Q: The target is a cobalamin adenosyltransferase-like domain-containing protein from Pyrodictiaceae.

Target sequence: MPSAGGSCIGLETEALIAGRLVRLPKHSPVIEFYGVLEEAEALIARARVQLEPRDPGLAERLYKLQRAVRLLPGVLAGSVDPREPLRFIEEAGEGLEQPSGWSLTGCTPEDPDIVLAMTRLRAGDRLVARAHSEGVIPRDMAQLLSVLLERASYTLYTIHWSLCAKAPASQKLTARSILELA

Starting nanobody sequence: EVQLQASGGGFVQPGGSLRLSCAASGYTFSSYAMGWFRQAPGKEREFVSAISNDSDGSTYYADSVKGRFTISRDNSKNTVYLQMNSLRAEDTATYYCAPILHGFLDSSYYDYDYWGQGTQVTVSS

Computed backbone of the complex, before any changes:
């Protein structure tokens, strides 16, 4: 048994959620949400580091998204002004061409991590919805986080689009190309 | 660069009072809730109190200090305060301030480099 070693974390932890102190079990969707955000942040970081020598402008955009994702747990807690991560998200996407179609993942070595980060943020959005349906977070907080997650996810997709627009044409595939298999 | 400067500690008798201050710089102070944490020798750092960044100024306290400690902030001075009344021997610790970037209160979730030097509070007869 021991909470001292393997369970310093224990089966529950105390946390601020939407401005209230609550006791959370380890299986809470909020705990899972924090986990998928950590995954997304790490994926963005790896893509950023790899991209920096070749496209420092896009790497800087990824860094702004990394900062925004790092602040989302604080928004859920009620301890971070949501305008801070929103500003980073908006700056990360500013001036990028809006996507006009679909492209397959993998146009460059960095691109799979960008798309994976996007999928982790979308998983986070589902976890926020589940946390609300289980009564862990209020509706207004769930809606706020969902907006931030959707905008961050869309901005990652926009960066993926911009990155793939610069890739050699032979590496650009669309969903239509897949459907036209001989 | 983010800097957090806690001050106002000292020696005090049981039942006495102290007021701690924490001056913050290098970030948008008004966008973040602020917290006080403390660490006694040989113990883990623990949550003491927090104050929200919104205009309501919502405050939160660990059970061990509720009713005795009062947290406040002044956004124009980028400073958070902790008024400590009815001090007890068990309040002896180094006190630290920090912005609250996530909801976990357990010290294991905080990065080591977020903590400044802190300010020592010693309560003894």
């Amino acid at each position: 048994m021991p909470s001292a070693g393997g369970s310093c974390i224990g089966l529950e932890t105390e946390a601020l959620i939407a401005g209230r102190l609550v006791r959370l079990p380890k299986h809470s969707p909020v705990i899972e949400f924090y986990g998928v955000l950590e995954e997304a942040e790490a994926l963005i970081a790896r893509a950023r580091v790899q991209l920096e020598p070749r496209d420092p402008g896009l790497a800087e955009r990824l860094y702004k998204l990394q900062r925004a994702v790092r602040l989302l747990p604080g928004v859920l807690a009620g301890s971070v002004d949501p305008r801070e991560p929103l500003r980073f998200i908006e700056e990360a996407g500013e001036g990028l061409e809006q996507p006009s179609g679909w492209s397959l993942t993998g146009c460059t070595p960095e691109d799979p991590d960008i798309v994976l980060a996007m999928t982790r943020l979308r998983a986070g959005d589902r976890l926020v919805a589940r946390a609300h349906s289980e009564g862990v977070i209020p509706r207004d907080m769930a809606q706020l986080l969902s907006v931030l997650l959707e905008r961050a996810s869309y901005t990652l997709y926009t960066i993926h689009w911009s990155l793939c627009a610069k890739a050699p044409a032979s590496q650009k595939l669309t969903a239509r190309s897949i459907l036209e298999l001989a | 660069e983010v800097q957090l400067q806690a001050s106002g500690g000292g020696f005090v008798q049981p039942g006495g009072s102290l007021r701690l201050s924490c001056a913050a710089s290098g970030y948008t102070f008004s966008s973040y809730a602020m917290g006080w944490f403390r660490q006694a020798p040989g113990k883990e750092r623990e949550f003491v109190s927090a104050i929200s960044n919104d205009s309501d100024g919502s405050t939160y306290y660990a059970d061990s200090v509720k009713g005795r400690f009062t947290i406040s902030r002044d956004n124009s001075k980028n400073t958070v305060y902790l008024q400590m009344n009815s001090l007890r021997a068990e309040d002896t610790a180094t006190y630290y301030c920090a912005p609250i970037l996530h909801g976990f209160l357990d010290s294991s979730y905080y990065d080591y480099d977020y903590w400044g030097q802190g300010t020592q509070v010693t309560v003894s007869s």

A: All structures and binding outcomes here are computed predictions, not measurements.

Q: The first step makes p.Tyr32Leu and p.Asp106Glu in the binder, numbering each chain sequentially. Tyr32, in CDR1, rests against target Val80 and hydrogen-bonds to target Glu84, while Asp106, in CDR3, has no consistent partner. Does the pair compromise binding relative to the starting design?

A: Yes, predicted binding suffers badly, and no reliable binding position emerges. Losing the tyrosine's ring and hydroxyl is a plausible cause, but the two substitutions cannot be separated. The starting design remains the current lead.

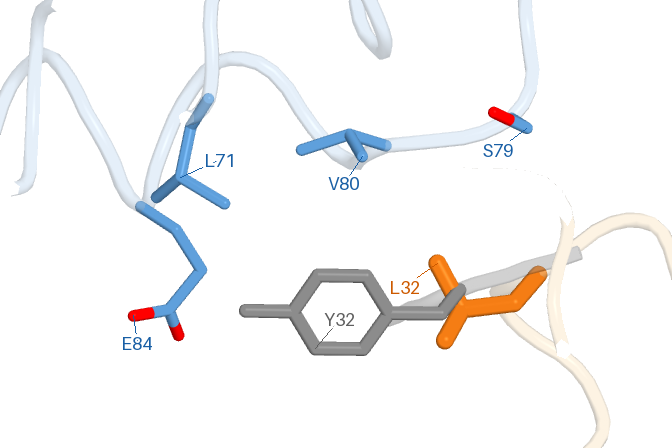
Binder p.Tyr32Leu, with the old side chain gray, the new one orange, and target Leu71, Ser79, Val80 and Glu84 blue. Only one of the repeated predictions is pictured each time, with dashes for its possible hydrogen bonds; the discussion ignores those that don't recur across predictions.

Q: Binder Ser31, in CDR1, forms a backbone-to-backbone hydrogen bond with target Asp81 and touches target Glu84. Any binding penalty from p.Ser31Val?

A: Yes, a large predicted penalty, and the binder's placement becomes uncertain. Valine branches right beside the backbone, which may disturb the hydrogen-bonding geometry.

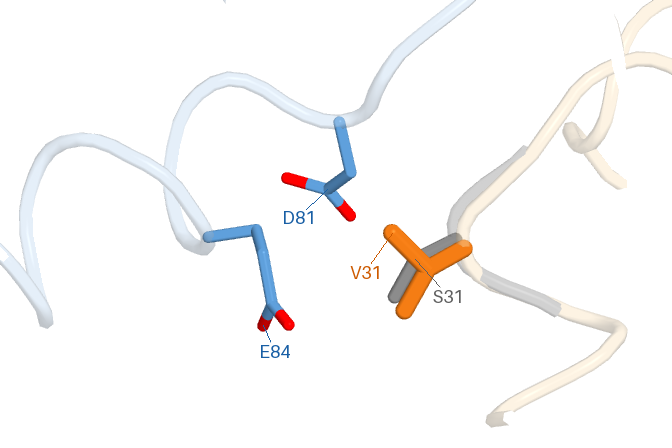
Binder p.Ser31Val beside target Asp81 and Glu84.

Q: The next step combines p.Ala33Asp in CDR1 with p.Leu105Ile in CDR3. Binder Ala33 and Leu105 touch and pair backbones with target Ser79 and Glu14, respectively, and Leu105 also meets target Leu21. Would this variant be preferred over the current lead?

A: No, the current lead is predicted to bind far better. The variant has no dependable fit. Burying a charge beside paired backbones could be costly, though the isoleucine may also contribute.

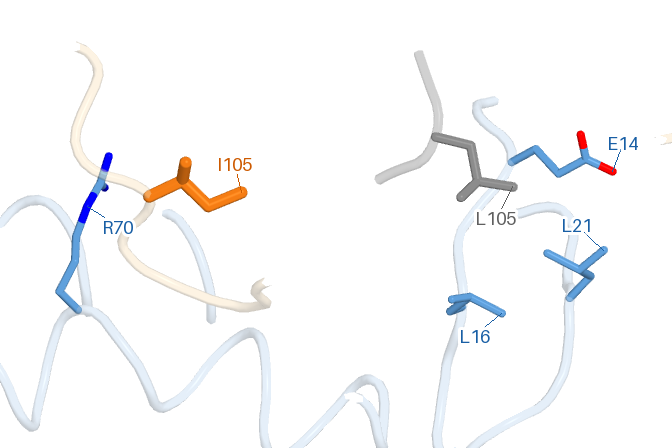
Binder p.Leu105Ile, overlaid on the earlier design's pose, with target Glu14, Leu16, Leu21 and Arg70.

Q: Now p.Ser31Tyr comes with p.His102Gln. Binder Ser31 contacts target Asp81 and Glu84, while His102, in CDR3, only grazes target Pro73, Gly74, Ala77 and Ser79. Does this variant lose or gain affinity?

A: It gains predicted affinity and becomes the current lead. Tyr31 keeps the backbone bond and lies against target Asp81, Arg83 and Glu84, while Gln102 settles on target Pro73. Binder Leu105 loses its hold on target Glu14 and Leu21. The broad ring may help by covering more surface, but this step isolates neither substitution.

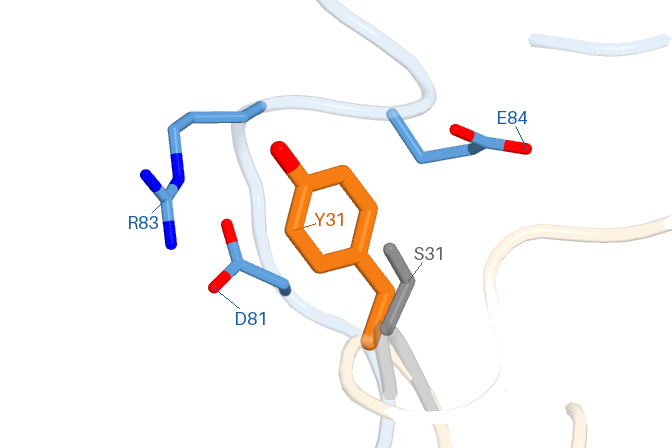
Binder p.Ser31Tyr beside target Asp81, Arg83 and Glu84.

Q: Binder Tyr32 now leans on target Val80 and Glu84, hydrogen-bonding to the latter. Is p.Tyr32Val harmful or helpful?

A: Very harmful, according to the prediction, which cannot place the binder with confidence. Valine probably lacks the reach to replace the ring, and it has no hydroxyl to offer the glutamate.

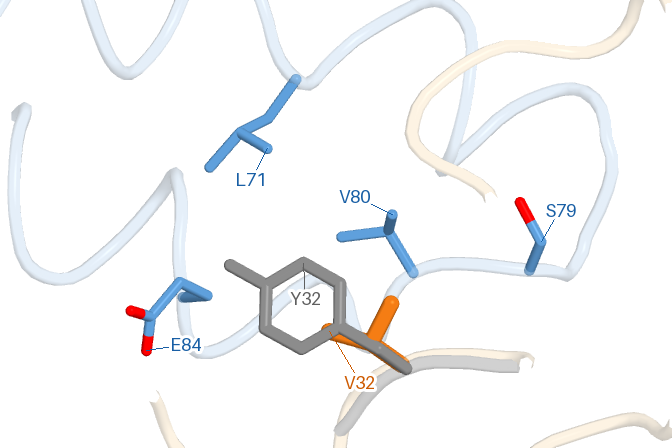
Binder p.Tyr32Val with target Leu71, Ser79, Val80 and Glu84.

Q: Binder Tyr31 spans target Asp81, Arg83 and Glu84. Does p.Tyr31Thr reduce binding?

A: Yes, it sharply reduces modelled binding. Thr31 retains the backbone bond to target Asp81 but loses the packing, and a new contact between binder Tyr32 and target Leu71 does not compensate. This suggests that the ring at position 31 contributes in its own right.

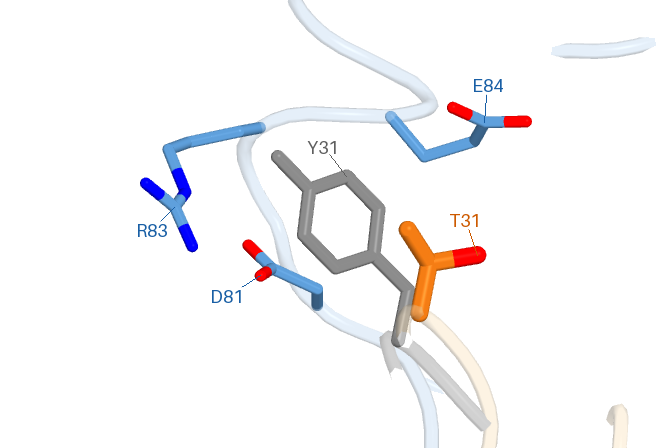
Binder p.Tyr31Thr with target Asp81, Arg83 and Glu84.

Q: Binder Ile100, in CDR3, presses against target Ser79 and hydrogen-bonds to it through the backbone. Does p.Ile100Ser compromise binding relative to the current lead?

A: Yes, severely in the prediction, leaving no well-defined complex. Serine has the same backbone groups, so the missing ingredient is probably hydrophobic bulk, which may support both the contact and the loop's shape.

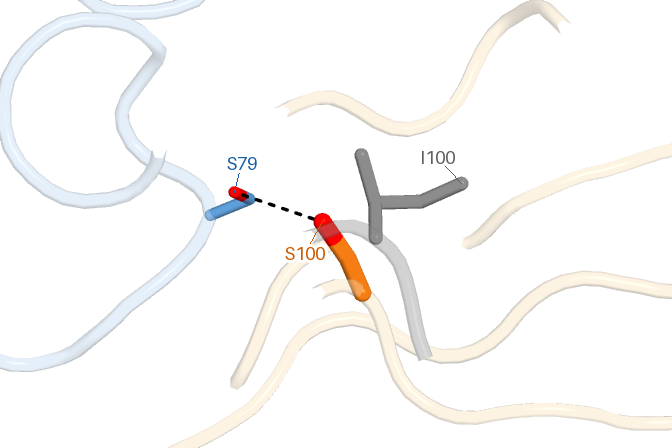
Binder p.Ile100Ser next to target Ser79.

Q: Binder Tyr31 and Tyr32 together cover target Val80, Asp81, Arg83 and Glu84. Any binding penalty from p.Tyr31Gln with p.Tyr32Trp?

A: Yes, a heavy computed penalty, with no trustworthy arrangement of the chains. Glutamine gives up a flat packing surface, and tryptophan may be too large for its site. Either or both could be responsible.

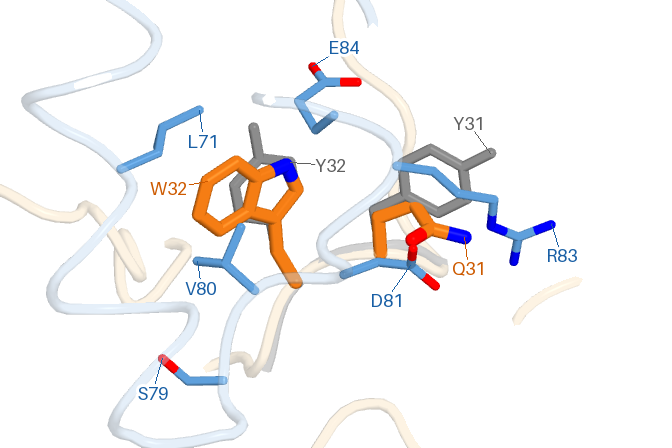
Binder p.Tyr31Gln and p.Tyr32Trp, overlaid on the earlier design's pose, with target Leu71, Ser79, Val80, Asp81, Arg83 and Glu84.

Q: Binder Ala33 sits against target Ser79, their backbones hydrogen-bonded. Would the p.Ala33Asn variant be preferred for engaging the target?

A: No, the current lead is expected to bind far better, and the variant's position is unresolved. Such close backbones probably leave room for a methyl group but not a larger polar side chain, which also fits the earlier aspartate result.

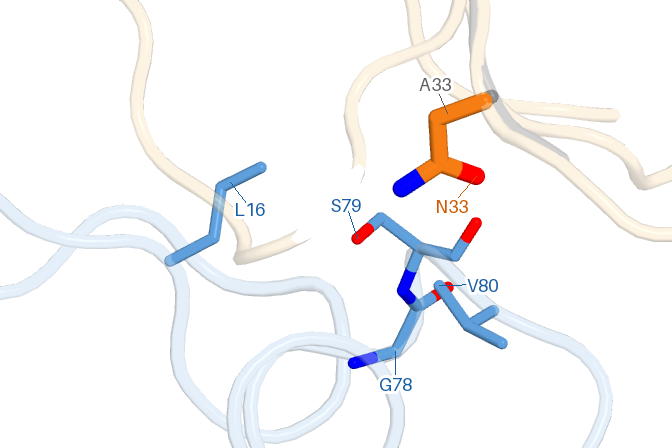
Binder p.Ala33Asn, overlaid on the earlier design's pose, with target Leu16, Gly78, Ser79 and Val80.

Q: This step joins p.Tyr32Ser and p.Phe104Arg. Binder Tyr32 contacts target Val80 and Glu84, and Phe104, in CDR3, nestles among target Thr13, Ala15, Ile31 and Tyr34. Is affinity lost or gained?

A: Much predicted affinity is lost, and no convincing complex forms in the model. Serine removes a ring, while arginine brings charge to a mostly nonpolar patch. Their separate costs are unknown.

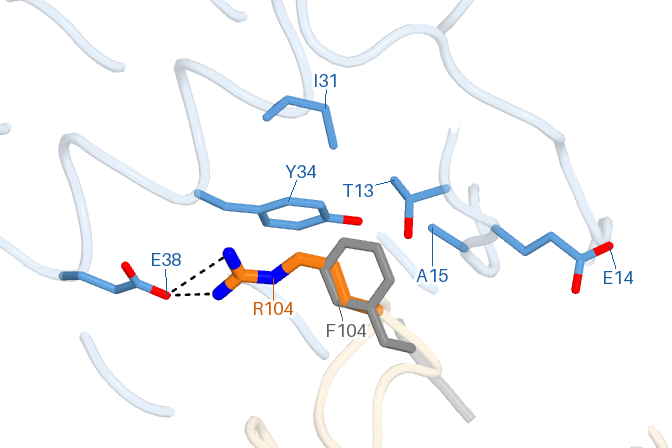
Binder p.Phe104Arg with target Thr13, Glu14, Ala15, Ile31, Tyr34 and Glu38.

Q: With binder Tyr32 and Phe104 making those same contacts, is p.Tyr32Leu plus p.Phe104Ala harmful or helpful?

A: Strongly harmful, by the prediction, and the new contacts cannot be read reliably. Alanine probably leaves the nonpolar patch uncovered, but leucine at position 32 also appears in an earlier poor variant, so alanine cannot take all the blame.

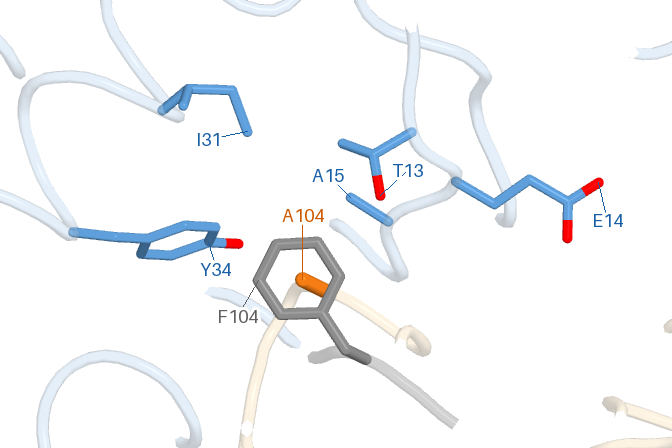
Binder p.Phe104Ala with target Thr13, Glu14, Ala15, Ile31 and Tyr34.

Q: Does p.Tyr31Ile, replacing the binder ring that lies on target Asp81, Arg83 and Glu84, reduce binding?

A: Yes, computed binding falls steeply, with no settled orientation. Isoleucine, valine and threonine all branch at the beta carbon and all fare badly here, suggesting that this shape suits the site poorly.

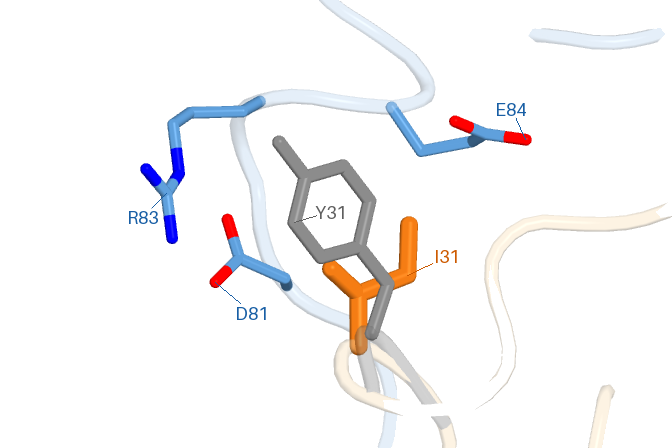
Binder p.Tyr31Ile, overlaid on the earlier design's pose, with target Asp81, Arg83 and Glu84.

Q: Binder Leu105 only brushes target Leu16 and Leu21 in the current lead. Does p.Leu105Arg compromise binding?

A: Yes, it greatly compromises predicted binding, and the binder's placement is in doubt. The faint original contacts hardly explain so large a loss, though a long, charged side chain may be unwelcome beside those leucines.

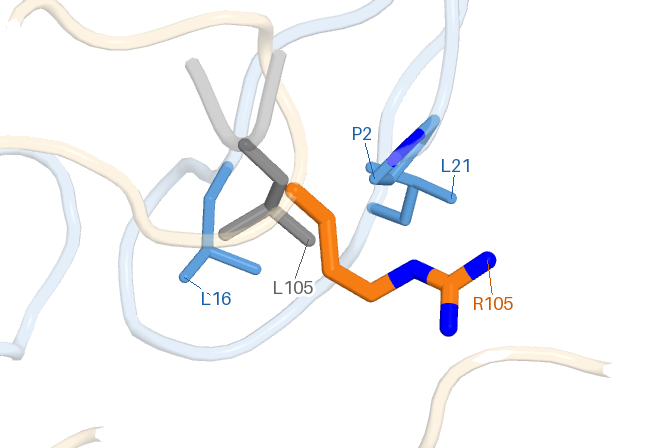
Binder p.Leu105Arg near target Pro2, Leu16 and Leu21.

Q: Binder Phe104 rests on target Thr13, Ala15, Ile31 and Tyr34. Any binding penalty from p.Phe104Leu?

A: None; it is a predicted bonus, and this variant becomes the current lead. Leu104 keeps contact with target Ile31 and Tyr34, and binder Leu105 regains its backbone bond with target Glu14. A smaller side chain that is still hydrophobic may let the loop sit more comfortably.

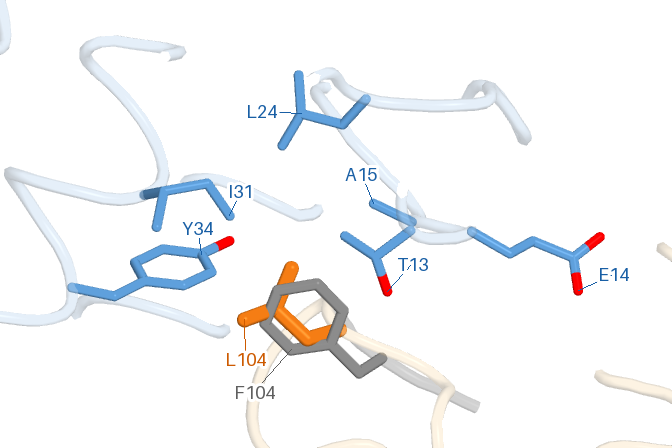
Binder p.Phe104Leu with target Thr13, Glu14, Ala15, Leu24, Ile31 and Tyr34.

Q: Binder Gln102 touches target Pro73, and p.Gln102His restores the starting residue. Would this variant be preferred over the current lead?

A: Yes, it is modelled to bind better and takes over as the current lead. His102 meets both Tyr34 and Pro73 of the target. Binder Leu104 adds target Ala15, although binder Leu105 loses its backbone bond again. The compact, polar ring seems to bridge this site better than glutamine, hinting that Tyr31 drives the earlier paired gain.

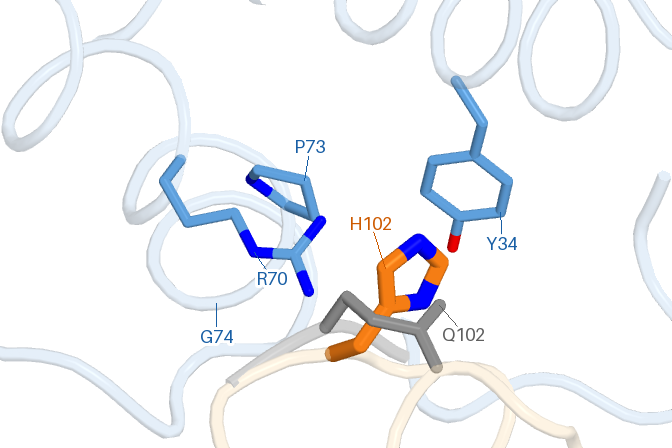
Binder p.Gln102His with target Tyr34, Arg70, Pro73 and Gly74.

Q: Binder Leu105 now just skims target Leu21. Does the p.Leu105Thr variant lose or gain affinity?

A: It loses predicted affinity. Thr105 finds no lasting partner, and binder framework residue Tyr60 loses contact with target Leu21. The binder's leucine may therefore help indirectly, by supporting neighbouring hydrophobic packing.

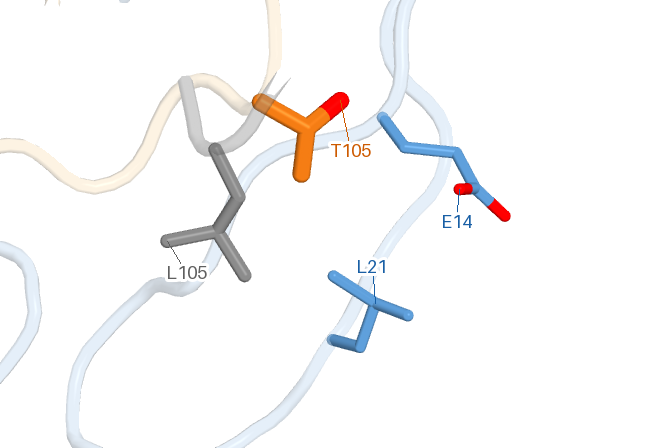
Binder p.Leu105Thr near target Glu14 and Leu21.

Q: Binder His102 lies against target Tyr34 and Pro73. Does p.His102Phe reduce binding?

A: Yes, by a wide margin in the prediction. Phe102 keeps target Pro73 but loses target Tyr34. An aromatic ring alone seems insufficient, and histidine's smaller size or polar nitrogens probably matter.

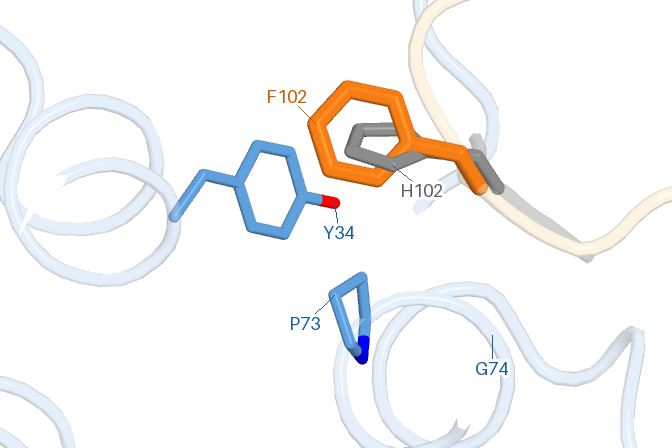
Binder p.His102Phe with target Tyr34, Pro73 and Gly74.

Q: In the current lead, binder Tyr32 contacts target Val80, and Tyr109, in CDR3, contacts target Pro2. Is p.Tyr32Lys with p.Tyr109His harmful or helpful?

A: Very harmful to predicted binding. Lys32 only grazes target Ser79, His109 scarcely reaches target Glu38, and binder Tyr31 loses target Glu84. Lost tyrosine packing is a likely cause, but it cannot be assigned to one position.

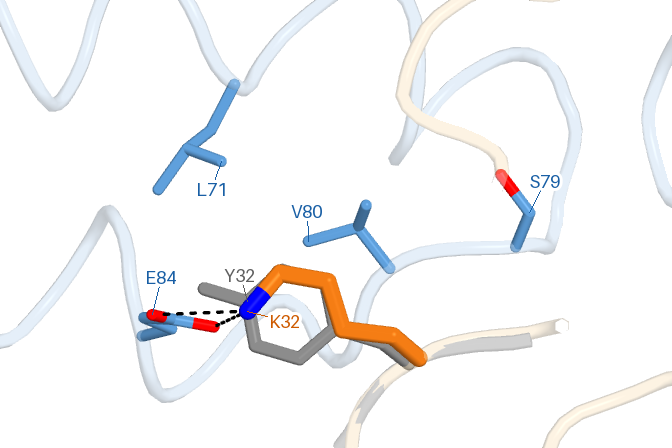
Binder p.Tyr32Lys with target Leu71, Ser79, Val80 and Glu84.

Q: Which design comes out best overall?

A: The one carrying p.Ser31Tyr and p.Phe104Leu, with His102 restored. It is predicted to bind far better than the starting design, and its interface is modelled with confidence.

Final sequence: EVQLQASGGGFVQPGGSLRLSCAASGYTFSYYAMGWFRQAPGKEREFVSAISNDSDGSTYYADSVKGRFTISRDNSKNTVYLQMNSLRAEDTATYYCAPILHGLLDSSYYDYDYWGQGTQVTVSS

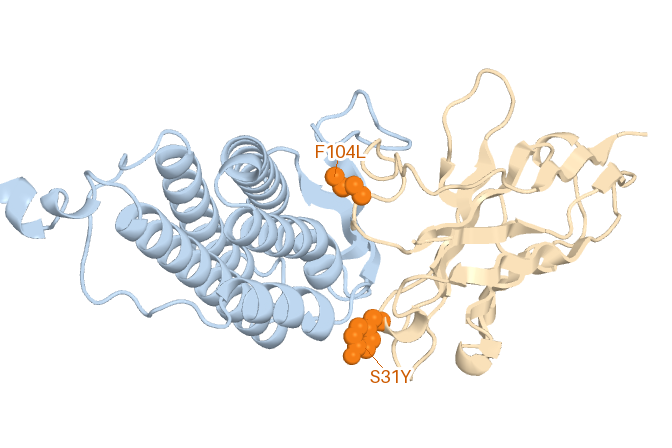
The whole final complex, with the target pale blue, the binder pale orange, and the changed side chains, Tyr31 and Leu104, as orange spheres.

Q: What does this target want from a binder?

A: The predictions favor a scaffold of backbone hydrogen bonds. Binder Tyr31 bonds to target Asp81, binder Ala33 and Ile100 to target Ser79, binder Leu101 to target Gly74, and binder Gly103 to target Leu16. Binder Tyr60 adds packing around target Leu16, Gly19 and Leu21, and binder Tyr109 covers target Pro2, though neither is tested alone.

In CDR1, they favor broad tyrosine rings at 31 and 32, followed by a small alanine at 33. In CDR3, they favor hydrophobic isoleucine at 100, compact histidine at 102 against target Tyr34 and Pro73, and leucines at 104 and 105, with leucine outdoing the larger phenylalanine at 104.

They argue against beta-branched residues at 31, replacing Tyr32, larger polar residues at 33, serine at 100, phenylalanine at 102, and charged or polar residues at 105. Arginine and alanine at 104 also look unpromising, although each appears only alongside a substitution of Tyr32.